A minibinder for orotate phosphoribosyltransferase

The binder covers a surface of helices and loops, with both nonpolar and charged side chains, on orotate phosphoribosyltransferase from a Nitrospirota bacterium. It is a 94-residue minibinder that meets this surface with its first and second helices. All structures here are models, and the effects on binding are estimates that no experiment has tested.

Target sequence: MLSHPKYRRLLAELIADHLKGWDIQAVGGMEIGAIPIATAVADYVYDRTGGELRTFVVRKKPKDHGMKHAVEGAFESGDRVLVVDDVLTTGQATIDAITHARAAGLDVRHALVLVDRQEDGGRARVEALGVPLTSLLTLQDLKNLKGQPDP

Starting binder: SEVLEDVEEHMRSLFEVLLEILGAIVELSGGLPETVEEAREFGVGFVEHYKDAFEPYLRAEGVSPEEIERYRRFVQSLLDELKEFLEDLRDAFN

The two are predicted to dock like this:
Amino acid sequence: MLSHPKYRRLLAELIADHLKGWDIQAVGGMEIGAIPIATAVADYVYDRTGGELRTFVVRKKPKDHGMKHAVEGAFESGDRVLVVDDVLTTGQATIDAITHARAAGLDVRHALVLVDRQEDGGRARVEALGVPLTSLLTLQDLKNLKGQPDP
Amino acid sequence: SEVLEDVEEHMRSLFEVLLEILGAIVELSGGLPETVEEAREFGVGFVEHYKDAFEPYLRAEGVSPEEIERYRRFVQSLLDELKEFLEDLRDAFN
Repeated sequence: MLSHPKYRRLLAELIADHLKGWDIQAVGGMEIGAIPIATAVADYVYDRTGGELRTFVVRKKPKDHGMKHAVEGAFESGDRVLVVDDVLTTGQATIDAITHARAAGLDVRHALVLVDRQEDGGRARVEALGVPLTSLLTLQDLKNLKGQPDP
Repeated sequence: SEVLEDVEEHMRSLFEVLLEILGAIVELSGGLPETVEEAREFGVGFVEHYKDAFEPYLRAEGVSPEEIERYRRFVQSLLDELKEFLEDLRDAFN
């Protein structure tokens, strides 16, 4: 009975491999979806290297003072940051997170989503901000796994 | 509370995506017991991670201890659904 490592590799390796080269000081994104992902990334970096990756959250409803007060957490001005989210559709949540992070003085180097559903052109809208977007899985990947790729 | 409902709704939505992924992996393997067990381990770890990450957030937002216990029961129901889903898939390949 043989395991099919390439299917399991899709989930575990994609997460692990994408963190290696990104020279990132902080990770965060739009509440609520970014919170578990930022935690996982920070824990992973600590477990692998002993390094402490700072985390931040962009709130949907800033409390008082414009966009720079929407960002909360242990970031420092000028930090090179990764913006994360779980599912990309329109891209609006990721765009908002990038915009608020930049307003707070963060240097947004990359964005990562767990799943890009490839709807409504969200990737293109995010990348138009000059931020590379990586997805761990796409809707096409899910279709390929089920053995029913579109012609 | 509104914040707890938002978290539960978000977790449900993401959990459905998780089941799609794990189901596809198990189906491609032809229901291999090793693959089903690996999917179970991954799925449990995923749900438990999200539980542990969201719980401090809920506390920081002022969610009561009684509602935290409700949240824990909600998470347990997701774990129960995952187990049943994978058992049904395994049985389908017997």

Each round mutates the running best, at first the starting binder, and is compared with it. Mutations are always in the binder, and target residues are identified as such.

1. What happens with E20→W + S29→W + F42→Y? E20, in the first helix, only grazes the target's R117, L142 and K146, while S29 and the second helix's F42 make no lasting contact. Computed binding goes down sharply, and the starting binder stays. The model cannot place the variant reliably. Two bulky tryptophans may be hard to accommodate, but no mutation can be singled out.

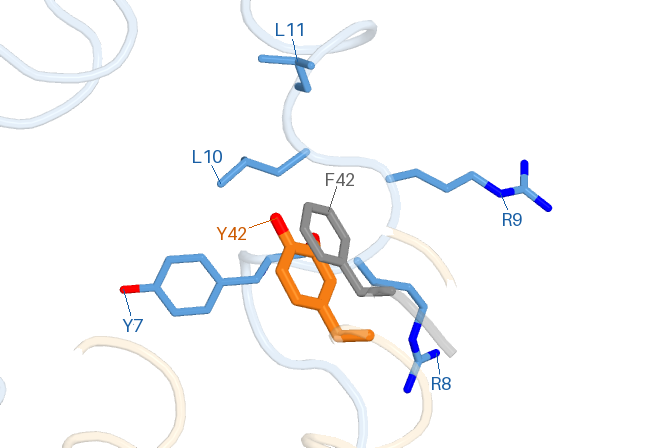
F42→Y near the target's Y7, R8 and L10, with the old side chain gray, the new one orange and target residues blue, as in all close-ups. The close-ups each come from a single predicted structure, whose polar contacts are dashed; the text follows the consensus of the predictions, so the two can differ.

2. How does E38→K + Y50→F fare? Both sit in the second helix, where E38 has no regular partner and Y50 rests on the target's P36. The pair comes out far behind in the prediction and is dropped. With no dependable model of the complex, the charge reversal cannot be separated from the loss of the tyrosine hydroxyl.

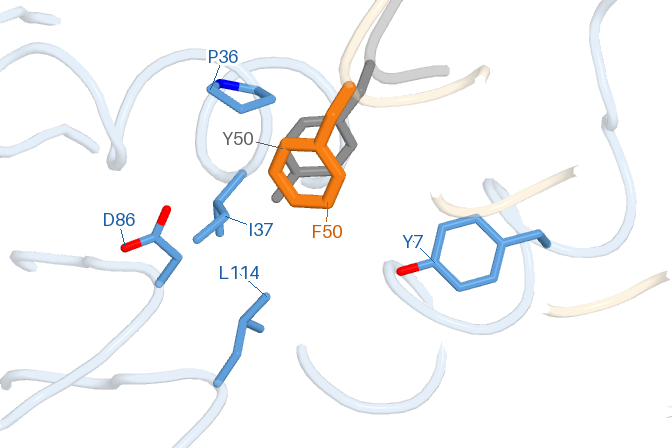
Y50→F beside the target's Y7, P36 and D86.

3. What does D6→P + A53→G do? D6 brushes the target's I32, and A53 lies against the target's P36. The change is predicted to weaken binding and is set aside. The variant's position is uncertain, but proline and glycine both tend to destabilize helices, so the binder's own structure may suffer.

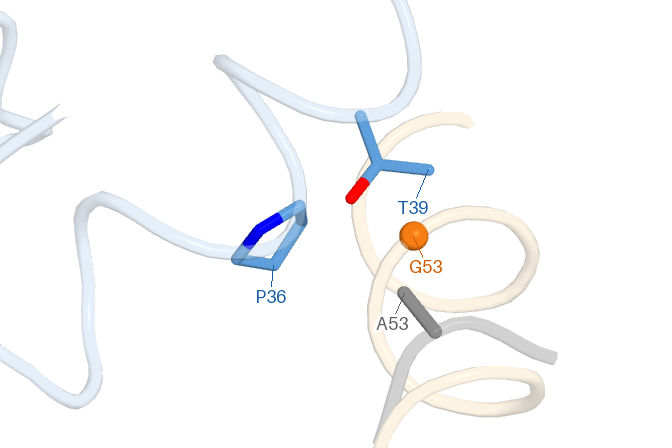
A53→G with the target's P36 and T39.

4. What comes of V17→T + H49→Y? V17, in the first helix, touches the target's V115. H49, in the second, lies against the target's P36 and A40 and hydrogen-bonds to the backbone of that proline. Computed binding goes up greatly, making this the running best. T17 keeps the old contact, adds the target's V87 and hydrogen-bonds to its R117. Y49 retains the histidine's interactions and also reaches the target's H4, Y7 and R8. Threonine offers a hydroxyl on a valine-like shape, and tyrosine spans more surface, so both plausibly contribute.

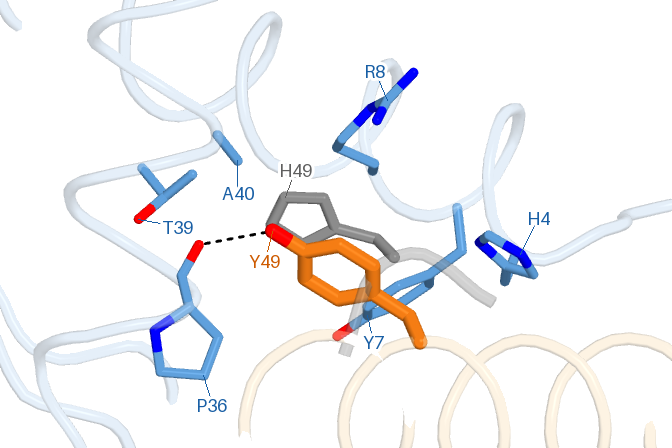
H49→Y among the target's H4, Y7, R8, P36 and A40.

5. Where does H10→F + L14→H lead? In the first helix, H10 sits against the target's G33 and hydrogen-bonds to its D86, which L14 also touches. The prediction puts the variant far behind, and it is discarded. No trustworthy arrangement emerges. Phenylalanine cannot make the histidine's hydrogen bond, which may leave the aspartate poorly satisfied, though the change at 14 could also be responsible.

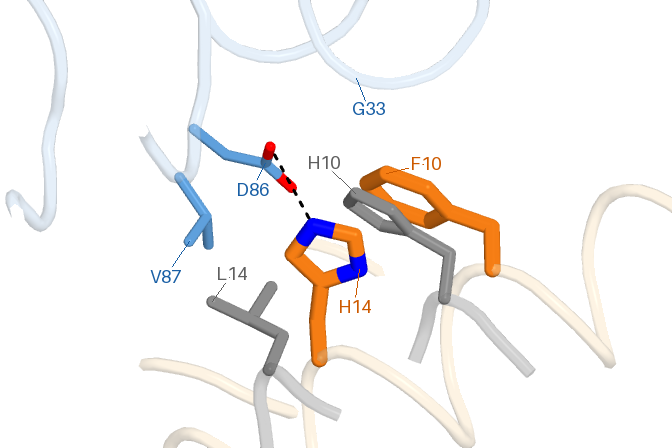
H10→F + L14→H near the target's G33, D86 and V87.

6. What is the effect of G45→P + F46→L? In the second helix, G45 skims the target's S3, H4 and Y7, and F46 leans on that same tyrosine. Computed binding goes down, so the running best stands. P45 does touch the target's H4 and Y7, but L46 has no stable contact, and the binder's Y49 loses the target's Y7 too. The proline may distort the helix, or leucine may be a poor substitute for the aromatic ring.

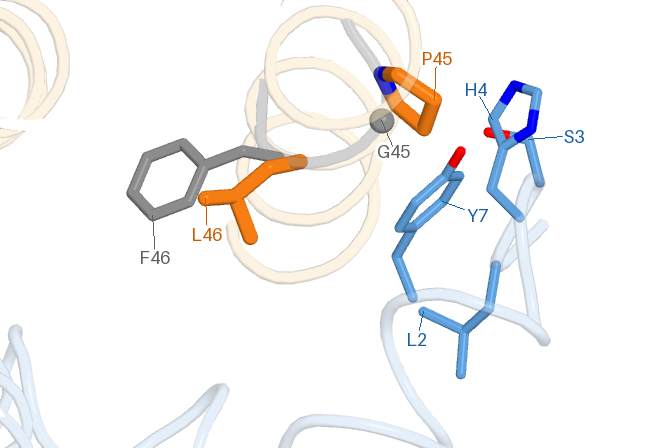
G45→P + F46→L beside the target's S3, H4 and Y7.

7. How about E20→D + I21→L + Y50→V? E20 now forms a salt bridge with the target's R117, I21 nestles against its L137 and L142, and Y50 touches its Y7 and P36. Together these mutations are predicted to weaken binding greatly, and none is kept. The model finds no convincing fit. Aspartate's shorter reach could strain the salt bridge, but the altered shapes at 21 and 50 are also suspects.

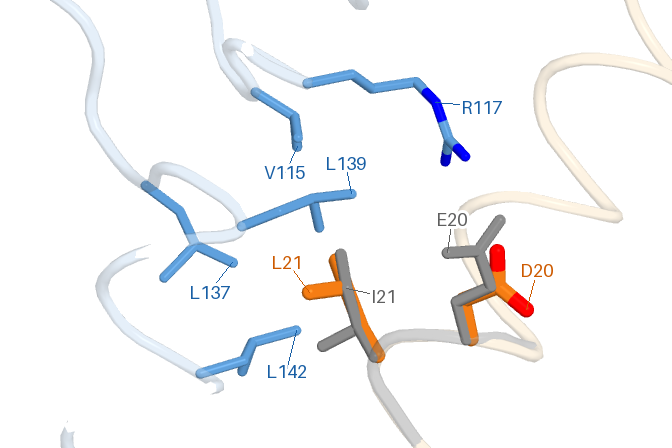
I21→L + E20→D, laid onto the earlier design's pose, near the target's R117, L137 and L142.

8. What follows from L14→R + E27→G? L14 rests against the target's D86, and E27, further along the first helix, pairs with the target's K146. This variant falls far behind in the prediction and is dropped. It cannot be positioned with confidence. Although arginine could in principle pair with the aspartate, it may be too long for the space, while glycine removes a salt bridge and may loosen the helix.

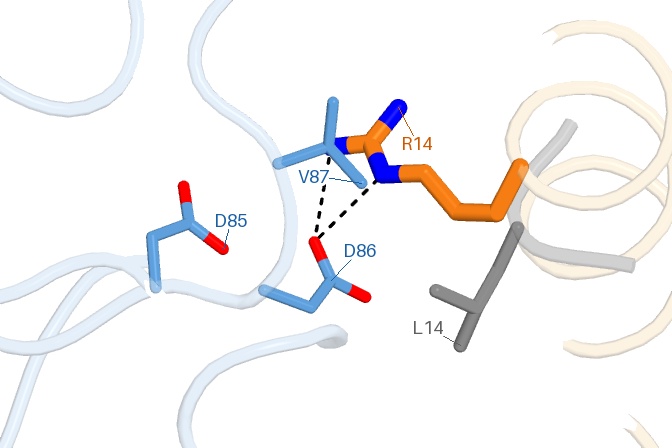
L14→R with the target's D85, D86 and V87.

9. What does the model make of F46→Y + E61→K? F46 contacts the target's Y7, and E61, in the second helix, forms a salt bridge with the target's R59. Computed binding goes down steeply, leaving the running best in place. The new lysine pairs with the target's E31 but sits close to its positively charged R59. Y46 has no consistent contact, and the binder's V7 loses the target's I32. Repulsion and lost packing probably outweigh the new salt bridge.

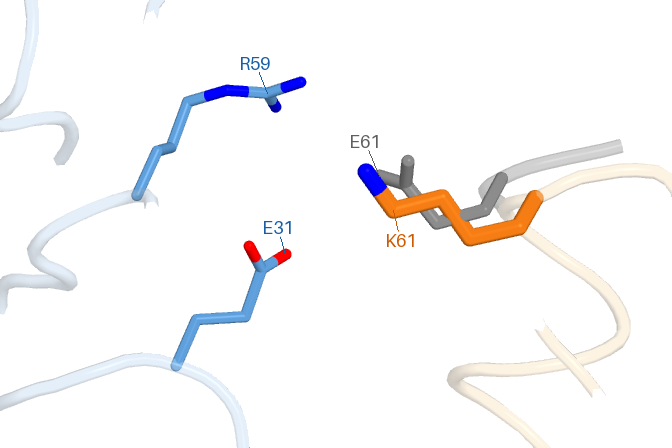
E61→K near the target's E31 and R59.

10. How does L14→F + E20→A compare? L14 touches the target's D86, and E20 pairs with its R117. The variant comes out behind in the prediction and is not kept. F14 adds the target's V87, and the binder's Y50 gains a hydrogen bond to the target's D86. However, A20 loses hold of the target, the binder's E27 loses its salt bridge, and its F46 and Y49 slip off the target's Y7. Such scattered losses suggest that the whole binder shifts.

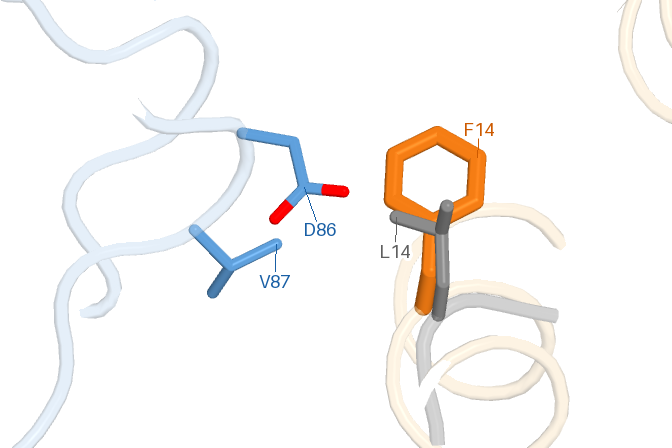
L14→F beside the target's D86 and V87.

11. What results from E2→K + Y50→M? E2, near the binder's N terminus, forms a salt bridge with the target's K61, while Y50 lies on the target's Y7 and P36. The pair is predicted to weaken binding severely and is discarded. The modeled complex is unreliable. A lysine facing another lysine is a plausible cause, though methionine's share is unknown.

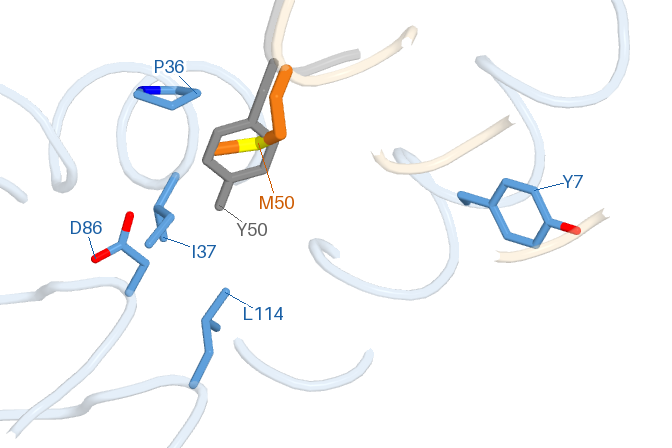
Y50→M with the target's Y7, P36 and D86.

12. What happens with T17→W + Y57→I? T17 fits against the target's V87 and V115 and hydrogen-bonds to its R117. Y57, in the second helix, covers the target's I32 and I35 and hydrogen-bonds to its E31. Computed binding goes down by a wide margin, and neither mutation stays. No clear binding arrangement appears. Both hydroxyls are gone, and tryptophan probably crowds a site that suits a small residue.

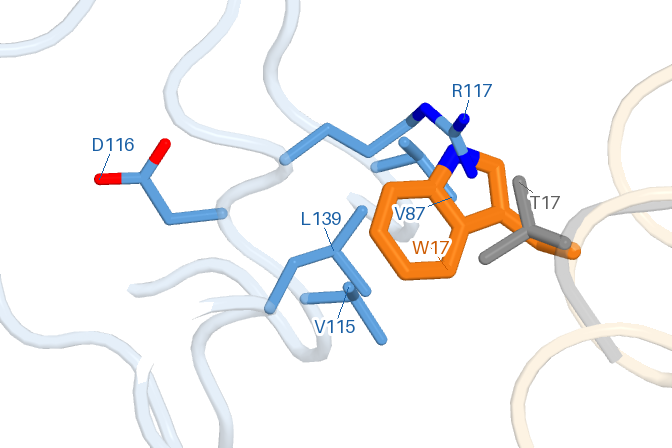
T17→W, laid onto the earlier design's pose, near the target's V87, V115 and R117.

13. Where does A24→E + L28→I + Y57→L leave the design? In the first helix, A24 touches the target's L142, and L28 its L145 and K146. Y57 engages the target's E31, I32 and I35. The prediction places the variant behind, so it is set aside. E24 gains packing and a salt bridge with the target's K146, and I28 keeps the leucine's partners. L57 retains only the target's I35, making the missing tyrosine the likeliest cost.

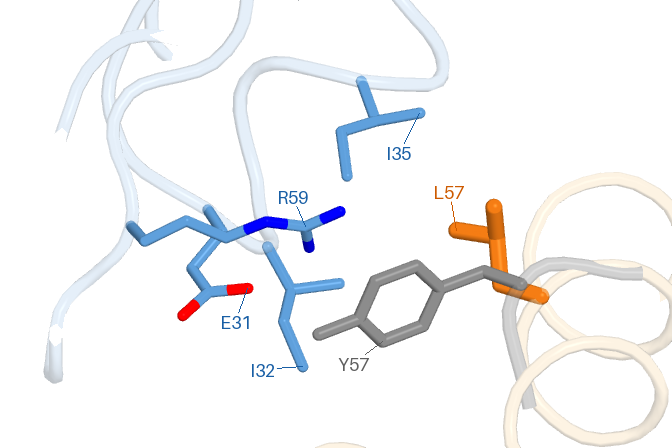
Y57→L among the target's E31, I32 and I35.

14. What does V7→N + E41→V + Y57→M bring? V7, in the first helix, meets the target's I32, and E41, in the second, has no persistent partner. Y57 again starts against the target's E31, I32 and I35. Computed binding goes down heavily, and the running best holds. The binder's placement is unresolved. Asparagine is a polar neighbor for an isoleucine, and methionine cannot replace the tyrosine's hydrogen bond, so either could hurt.

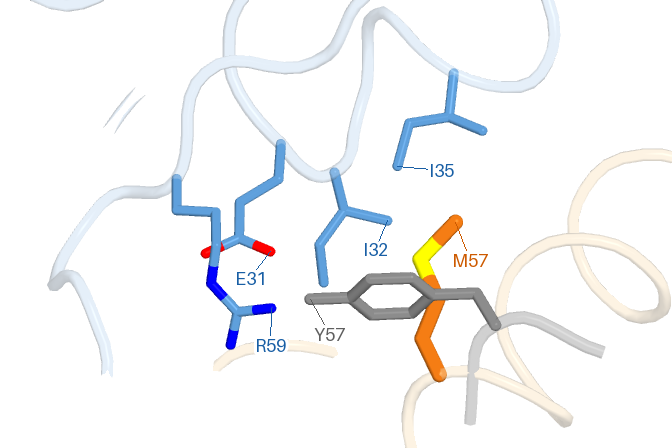
Y57→M near the target's E31, I32 and I35.

15. How does V7→E + F46→R turn out? The binder's V7 lies against the target's I32, and F46 against the target's Y7. These mutations are predicted to weaken binding greatly and are dropped. The model settles on no credible complex. Both put a charge into a largely nonpolar contact, where shedding water is likely to be costly.

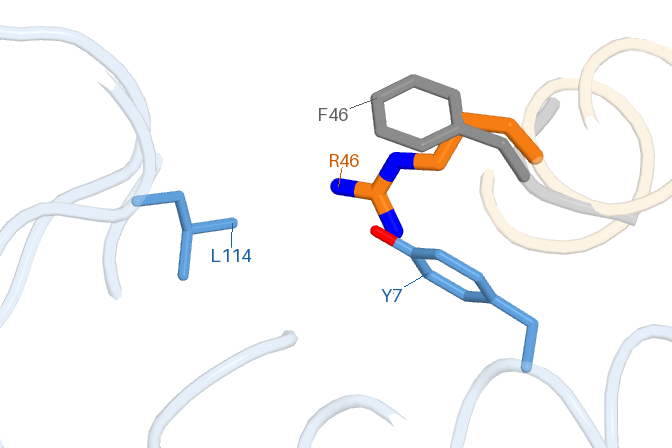
F46→R, laid onto the earlier design's pose, with the target's Y7 and L114.

16. What comes of L14→V + F54→L? L14 touches the target's D86, and F54, in the second helix, rests on the target's I32 and P36. The pair comes out far ahead in the prediction and becomes the running best. V14 keeps its partner, while L54 keeps the old contacts and adds the target's I35. The binder's Y50 now touches and hydrogen-bonds to the target's D86, although E2 loses its salt bridge. Smaller side chains may let the helices seat more closely, but the credit cannot be divided.

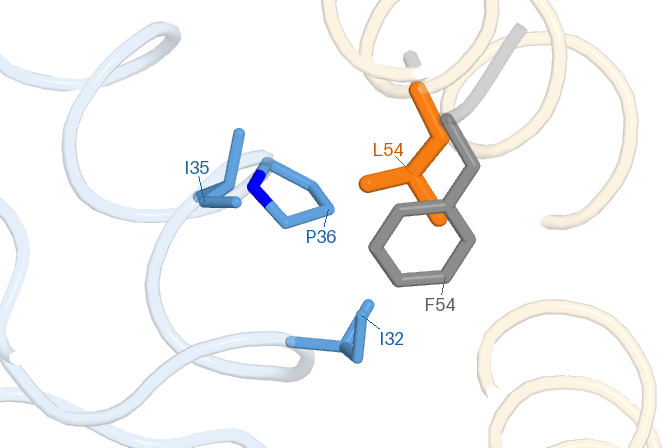
F54→L against the target's I32, I35 and P36.

17. What is the effect of I21→V + A24→L + Y50→N? I21 contacts the target's V115, L137 and L142, and A24 its L142. Y50 touches the target's P36 and D86, hydrogen-bonding to the latter. Computed binding goes up, and all three mutations are carried forward. V21 keeps only the target's L137, and N50 only its P36, but L24 spreads across its L142, K143 and K146. The binder's E2 regains its salt bridge, V14 reaches the target's V87, and E20 meets the target's L139. The added packing may outweigh the losses, though the contacts do not show whether asparagine itself helps.

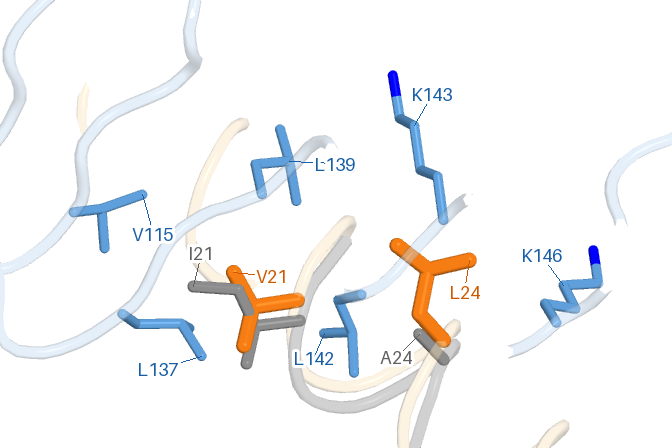
I21→V + A24→L near the target's L137, L142, K143 and K146.

18. How does V14→H + F42→I fare? V14 sits against the target's D86 and V87, and F42 now lies on the target's Y7 and L10. The change is predicted to weaken binding greatly and is not kept. H14 retains both partners and hydrogen-bonds to the aspartate, and the binder's H10 gains a hydrogen bond to the backbone of the target's G33. I42, however, only grazes the target's Y7. Lost aromatic packing or crowding at 14 may cost more than the new bonds provide.

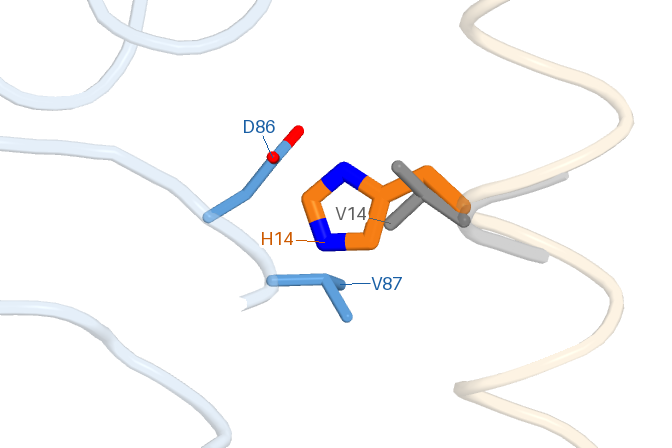
V14→H beside the target's D86 and V87.

The best design overall comes from round 17 and carries L14→V + V17→T + I21→V + A24→L + H49→Y + Y50→N + F54→L. It comes out far ahead of the starting binder in the prediction, with a confidently modeled interface.

Final binder: SEVLEDVEEHMRSVFETLLEVLGLIVELSGGLPETVEEAREFGVGFVEYNKDALEPYLRAEGVSPEEIERYRRFVQSLLDELKEFLEDLRDAFN

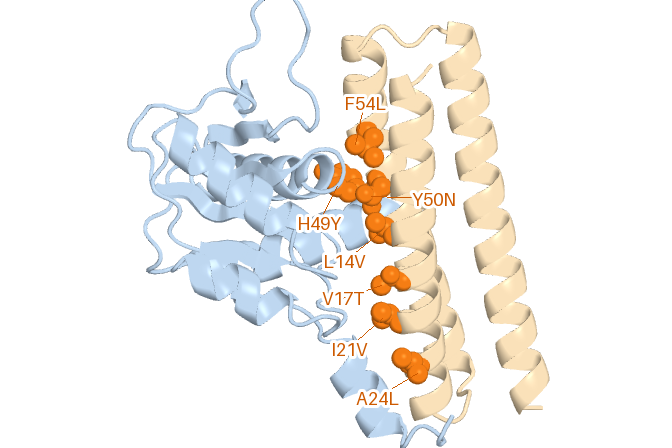
The final complex, with the target pale blue, the binder pale orange and side chains that differ from the start as orange spheres.

What does this target want from a binder? Since mutations always come in groups, each preference is an inference. Along the first helix, the predictions favor nonpolar V7 against the target's I32, H10 hydrogen-bonding to its D86, and compact V14 and T17 beside its V87, with the threonine hydroxyl reaching its R117. Further on, they favor hydrophobic residues at 21, 24 and 28 over the target's L137, L142 and L145.

Along the second helix, they favor phenylalanines at 42 and 46 against the target's Y7, tyrosine at 49 spanning its H4, Y7 and P36, leucine at 54 on its I32, I35 and P36, and tyrosine at 57 bonding to its E31. Position 50 accepts asparagine in the final combination. Binder glutamates at 2, 20, 27 and 61 complement the target's K61, R117, K146 and R59, respectively.

The predictions argue against reversing or removing those charges, placing proline or glycine in the interface helices, putting bulky residues at 14 or 17, making position 7 polar, and replacing the aromatic residues at 42, 46 and 57.